Fitting a minibinder to a Rhodobacterales arginine transporter

The site on this arginine transporter from Rhodobacterales mixes charged and amide side chains with aromatic and aliphatic ones, spread over helices and loops. A binder has to cover the nonpolar surface while compensating the polar groups for the water they lose.

Target sequence: MTRAASGPISRACLSSDRKSRNSQLCGCIQAAADRTLSKSDQNLAASFYGNPQKAQDVRQSNRTGDEIFWQKYKNYSETAEAICQIR

Starting binder, 70 residues: NKLTKEQKEFLNEIFQEGLKILEENPDDEKKVKKGLKIFKILDIIFEKLTGKPKILAIFFALKYGIPYSN

Computed backbone of the complex, before any changes:
Amino acid sequence: MTRAASGPISRACLSSDRKSRNSQLCGCIQAAADRTLSKSDQNLAASFYGNPQKAQDVRQSNRTGDEIFWQKYKNYSETAEAICQIR
Amino acid sequence: NKLTKEQKEFLNEIFQEGLKILEENPDDEKKVKKGLKIFKILDIIFEKLTGKPKILAIFFALKYGIPYSN
Repeated sequence: MTRAASGPISRACLSSDRKSRNSQLCGCIQAAADRTLSKSDQNLAASFYGNPQKAQDVRQSNRTGDEIFWQKYKNYSETAEAICQIR
Repeated sequence: NKLTKEQKEFLNEIFQEGLKILEENPDDEKKVKKGLKIFKILDIIFEKLTGKPKILAIFFALKYGIPYSN
């Protein structure tokens, strides 16, 4: 259940152009997403990897759905930082 | 909540500065940390102007696998 996490965030993370990308980290942040984000939220978050300007655009949005998304994303990111030991 | 057009343009200029550093130097840890610092500053300004949560720096910290809390 909390094992191998595959999904849109891990796929976007693994497709990063960073040579030192960490497949263990990519799987871990996907596992955190599975605990904290719906699939539609995961697809939106994954889309920021290939288009980071979209993250800025969504952040500047006043749409209620976008504001709710960022509150959920904040919770997701705190979970990921805690369980994936990014240090 | 009430960013003016000029404020949005200013924030986007800072965003592009940070993004350029990260995309041009994805494996240079010093420069990735510099880019992350730019996004931390951008988040502080955005929070002060709108009251919305700081989220860009931690997105890039997760993407680049570096600690946000430093």

All structures and binding effects here are computed, and only experiments could confirm them. At the start, binder helix 1 lies along target Pro52 to Gln60, the loop after helix 2 reaches target Glu67 and Trp70, and helix 3 meets target Phe48 and Tyr49. Each step applies script-chosen edits to the current lead, the best binder so far.

Carrying L19P/L56F, the binder is predicted to bind far worse than the starting design. Binder Leu19 and Leu56 originally rest against target Pro52 and Ala55, respectively. The variant cannot be placed reliably, so its contacts are unknown. Proline may disrupt helix 1, and phenylalanine may crowd the interface.

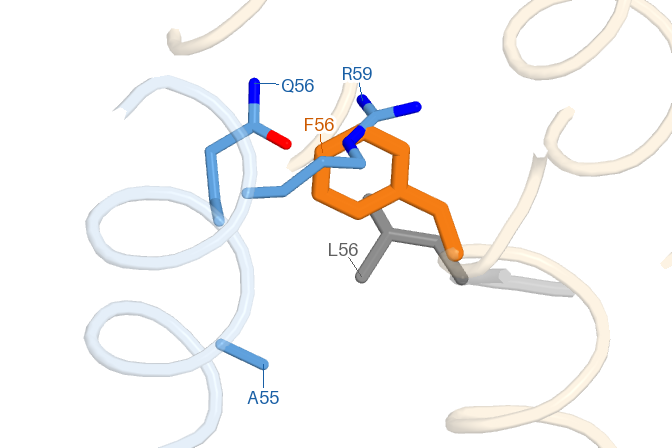
L56F overlaid on the earlier pose near target Ala55, Gln56 and Arg59, with the old side chain gray, the new one orange and target residues blue. Dashes in these pictures mark polar contacts in a single prediction; the text goes by what most predictions agree on, which may be fewer bonds.

With the current lead as the baseline, L19F/D43N lowers predicted affinity. Binder Phe19 keeps leucine's contact with target Pro52, and binder Asn43 adds a hydrogen bond to target Arg59. Binder Asn12 also trades target Gln56 for Gln53. These contacts do not readily explain the decline.

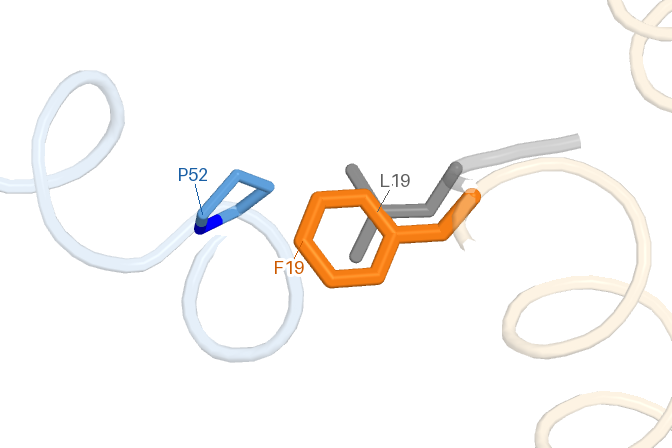
L19F beside target Pro52.

The modelled affinity conferred by D27K/F46V trails that of the current lead. Binder Lys27 forms a salt bridge with target Asp17, but gives up aspartate's hydrogen bond to the target Lys19 backbone and sits near that lysine's positive charge. Binder Val46 still reaches target Arg59 but loses Gln60. Repulsion and reduced coverage could both contribute.

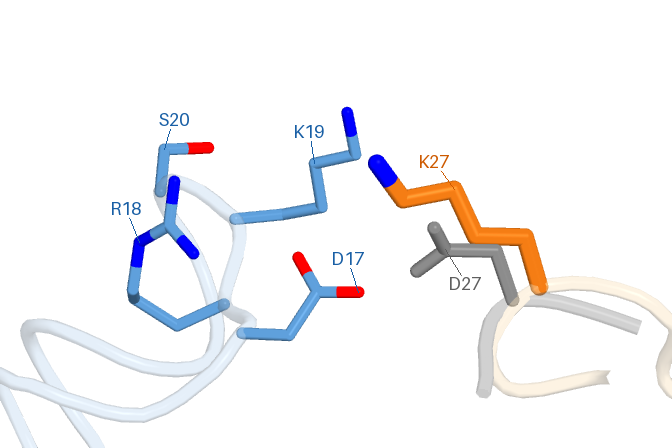
D27K at the target loop from Asp17 to Ser20.

L62I/G65A on the binder leaves predicted binding about flat, and the current lead stays. Binder Ile62 keeps target Ile86 and adds Ile29, while binder Ala65, like the glycine before it, only grazes the target. Exchanging leucine for its isomer seems tolerable among these aliphatic neighbours.

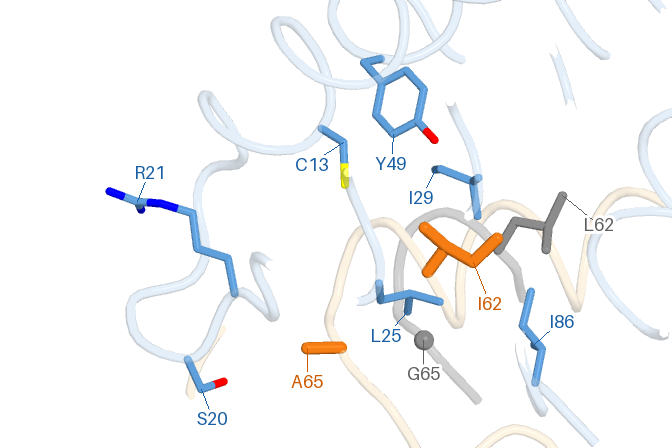
L62I/G65A with target Ser20, Arg21, Leu25, Ile29 and Ile86.

Carrying D27N/I58K, the binder is expected to bind far better, and it becomes the current lead. Binder Asn27 retains the hydrogen bond to the target Lys19 backbone and adds one to that of Asp17. Binder Lys58 preserves the contact with target Ser77 and forms a salt bridge with Glu78. Binder Glu29 also pairs with target Arg18. A neutral amide plausibly suits this mixed-charge loop, and lysine the acidic helix face, but their shares cannot be separated.

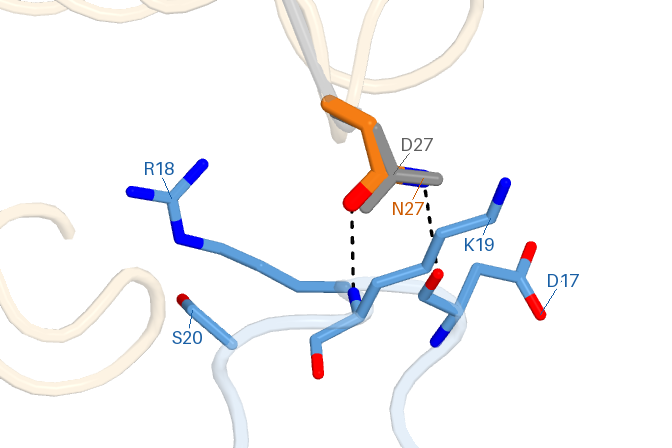
D27N alongside target Asp17, Arg18, Lys19 and Ser20.

Against this baseline, K2V/F46S sharply lowers computed affinity. Binder Lys2 only brushes target Asn62, whereas binder Phe46 covers target Arg59 and Gln60. No dependable pose emerges for the variant. Loss of the ring is the likelier cause, consistent with the F46V step, though neither step isolates it.

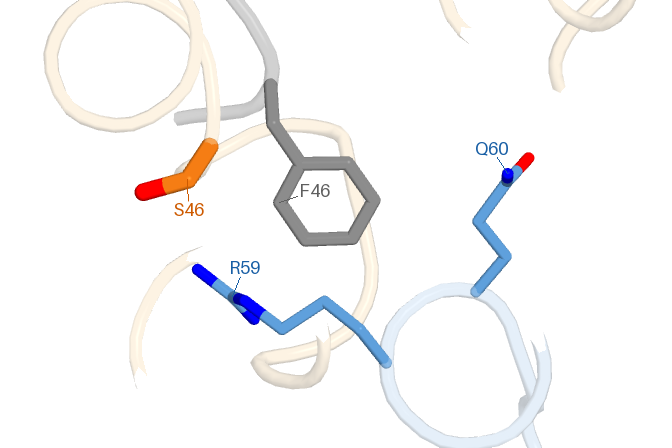
F46S superimposed on the earlier pose beside target Arg59 and Gln60.

The predicted affinity conferred by K54G exceeds that of the current lead, and the edit is carried forward. Binder Lys54 hardly engages target Arg59, but Gly54 hydrogen-bonds to it through its backbone. Neighbouring Pro53 gains target Trp70 and Lys74, although binder Asn27 loses its hold on target Asp17 and Arg18. Glycine probably lets the loop settle closer, and it removes a positive charge near the arginine.

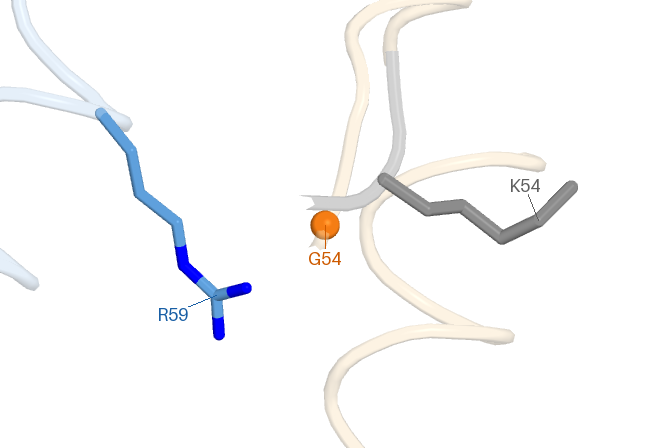
K54G next to target Arg59.

K2A/G65I on the binder brings modelled binding down relative to the current lead. Binder Ala2 retains little of lysine's contact with target Asn62. Binder Ile65 meets target Arg21, but the backbone hydrogen bonds from binder positions 65 and 68 to target Arg87 disappear. The branched side chain may redirect the binder's tail.

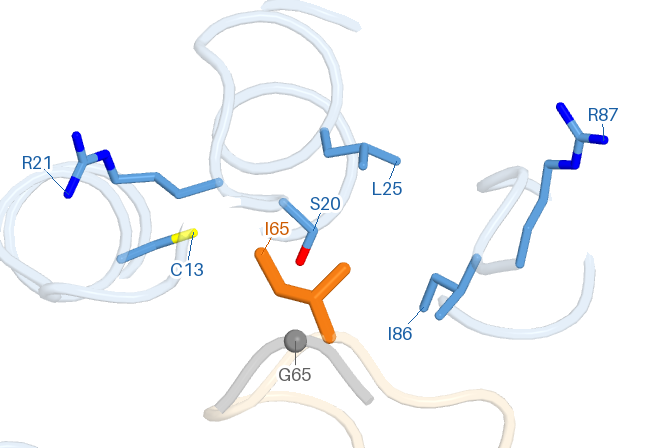
G65I among target Ser20, Arg21, Leu25 and Arg87.

Carrying Q16K/V32L, the binder is predicted to bind better, and both edits join the current lead. Binder Lys16 gives up glutamine's hydrogen bond to target Gln53, and position 32 has no lasting target contact before or after. The contacts do not explain the gain. Leucine might stabilise helix 2, since it favours helices more than valine does.

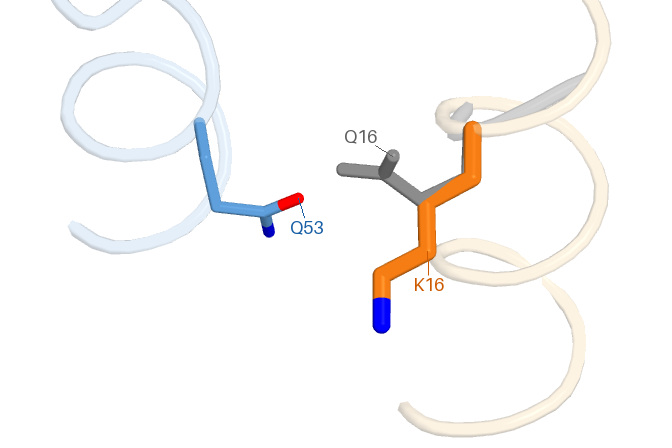
Q16K beside target Gln53.

With the current lead as the baseline, G35A/L62F greatly lowers expected affinity. Binder position 35 stays off the interface. Binder Phe62 keeps target Ile29 but exchanges Leu25 for Ala80, Glu81 and Ile86, while binder Gly54 and Tyr68 lose their backbone hydrogen bonds to the target. The ring may shift helix 3, or the added methyl may disturb the binder's own packing.

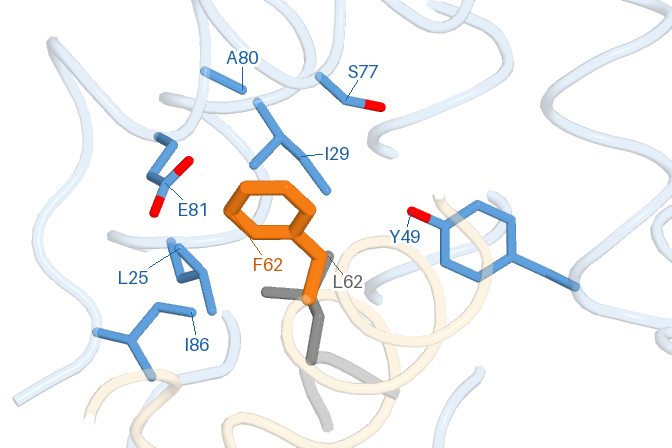
L62F amid target Leu25, Ile29, Ala80, Glu81 and Ile86.

The computed affinity conferred by F15L/L56M falls far behind that of the current lead. Binder Phe15 spans target Pro52, Gln53 and Gln56, and leucine no longer reaches the proline. Binder Met56 swaps target Arg59 for Ala55, and the salt bridge from binder Asp43 to that arginine is lost. Aromatic rings stack well on proline, which may matter here, but either edit could be responsible.

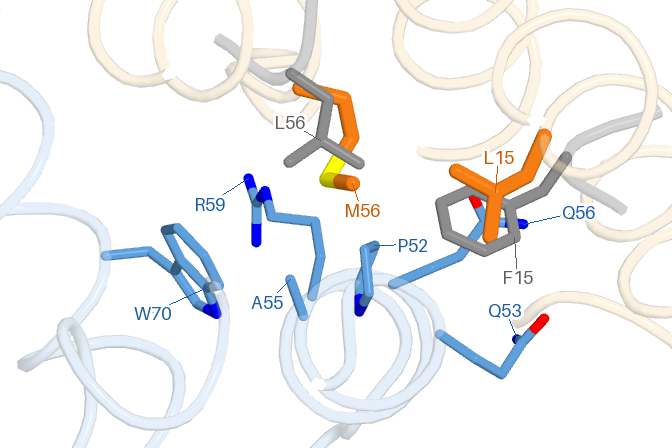
F15L/L56M facing target Pro52, Gln53, Ala55, Gln56 and Arg59.

L42A on the binder moves predicted binding down from the current lead. Binder Leu42 only skims target Gln56 and Arg59, yet with alanine there, binder Leu62 leaves target Leu25 and Ile29. This indirect effect suggests that Leu42 supports the arrangement of the binder's helices.

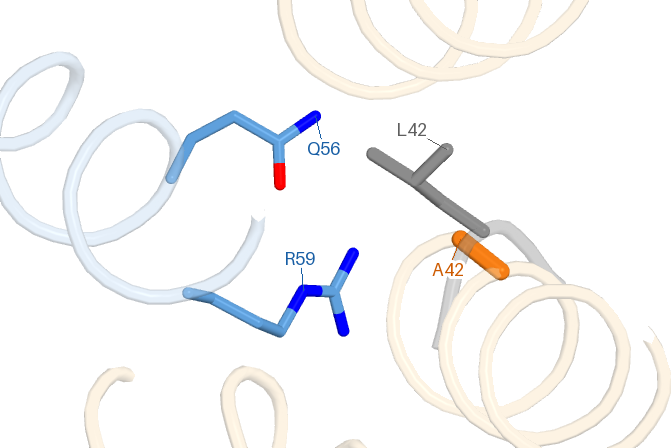
L42A near target Gln56 and Arg59.

Carrying F60Y/P67Y, the binder is modelled to bind far worse than the current lead. Binder Phe60, in helix 3, sits against target Pro52, and tyrosine keeps only a trace of that contact. In the binder's tail, Tyr67 engages the target as faintly as proline does. Binder Gly54 also loses its hydrogen bond to target Arg59. The hydroxyl at position 60 may be hard to bury beside the nonpolar proline, although a less constrained tail could contribute as well.

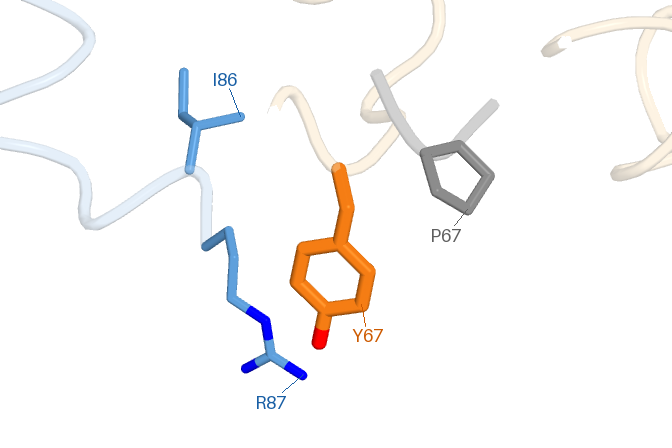
P67Y beside target Ile86 and Arg87.

Taking the current lead as the baseline, L42A/L56I lowers predicted affinity by a wide margin. Binder Ile56 keeps target Gln56 and Arg59 and adds Ala55 and Trp70, while the losses seen with L42A recur. Because L42A alone costs less, isoleucine appears to add a penalty, perhaps because branching near the backbone fits poorly in helix 3. The phenylalanine and methionine variants also fare badly, so leucine's particular shape may be what suits position 56.

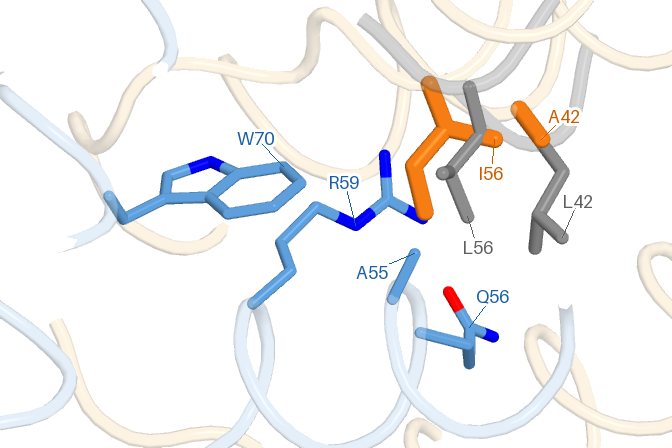
L42A/L56I with target Ala55, Gln56, Arg59 and Trp70.

The expected affinity conferred by N27I/K52S lies far below that of the current lead. Binder Asn27 by now only brushes target Arg18. Binder Lys52, in the loop after helix 2, hydrogen-bonds to the backbone of target Arg59 and Ser61 and forms a salt bridge with Glu67. The variant's placement is too uncertain to show new contacts. Serine has neither lysine's reach nor its charge, so K52S is the more plausible cause, though the pair is tested only together.

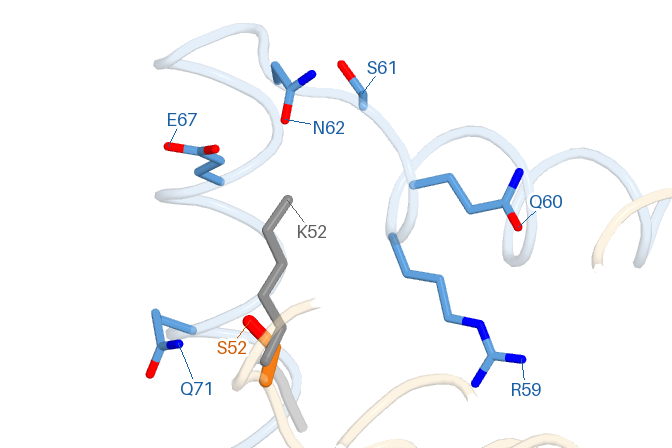
K52S overlaid on the earlier pose among target Arg59, Ser61, Asn62 and Glu67.

L62V/Y68F on the binder sends computed binding steeply down from the current lead. Binder Val62, in helix 3, keeps target Leu25 but trades Ile29 for Ile86. In the tail, binder Phe68 preserves the backbone hydrogen bond with target Arg87 and now also leans on that residue. These modest changes do not account for so large a drop. Valine may underfill the aliphatic patch, or the tyrosine hydroxyl may matter within the binder.

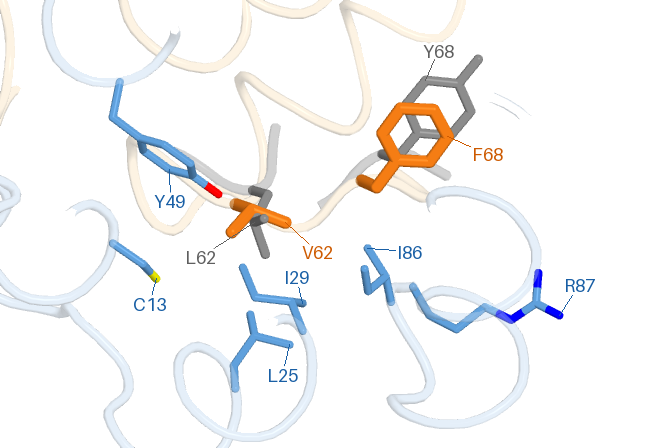
L62V/Y68F near target Leu25, Ile29, Ile86 and Arg87.

Carrying L62W/G65Q, the binder is predicted to bind worse than the current lead. Binder Trp62 keeps target Ile29, loses Leu25 and spreads over Tyr76, Ser77, Ala80 and Ile86. Binder Gln65 reaches target Asn22, whereas glycine only skims Lys19 and Ser20. As in the L62F step, broader contact brings no predicted benefit. A medium aliphatic side chain may fit position 62 best, though the loop may also miss glycine's flexibility.

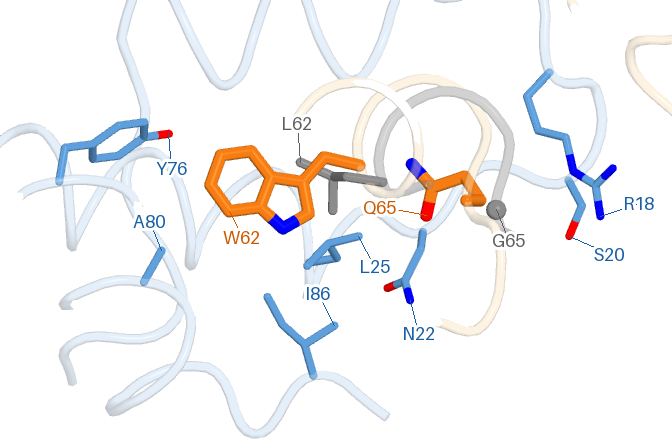
L62W/G65Q among target Asn22, Leu25, Tyr76, Ala80 and Ile86.

The best design overall carries Q16K/D27N/V32L/K54G/I58K. It is predicted to bind far better than the starting binder, and its interface is modelled with confidence.

Final binder: NKLTKEQKEFLNEIFKEGLKILEENPNDEKKLKKGLKIFKILDIIFEKLTGKPGILAKFFALKYGIPYSN

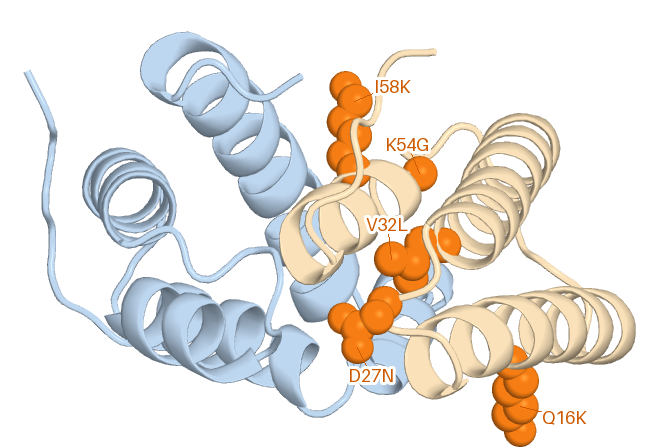
The final complex, with the target pale blue, the binder pale orange and the side chains changed from the start as orange spheres.

For this target, the predictions favour a nonpolar centre on the binder. Binder Phe15, Leu19 and Phe60 gather around target Pro52, binder Phe46 and Leu56 together cover target Gln56, Arg59 and Gln60, and binder Ile55 and Phe59 meet the target's aromatic residues. Leucine or isoleucine appears to suit binder position 62, and Leu42 is worth keeping despite its slight contact.

Around that centre, they favour complementary charges, with binder Asp43 facing target Arg59, binder Lys52 facing target Glu67, and binder Lys58 facing target Glu78 or, in the final model, Glu81. Glycine at binder position 54 is the one improvement shown in isolation. Asn27 and Lys58 are supported only as a pair, as are Lys16 and Leu32. With the caution that most edits come in twos, the predictions argue against shrinking binder Phe15, Leu42, Phe46 or Lys52, replacing Leu19 or Leu56, adding a hydroxyl at position 60 or a positive charge at 27, and placing bulky side chains at 62 or 65.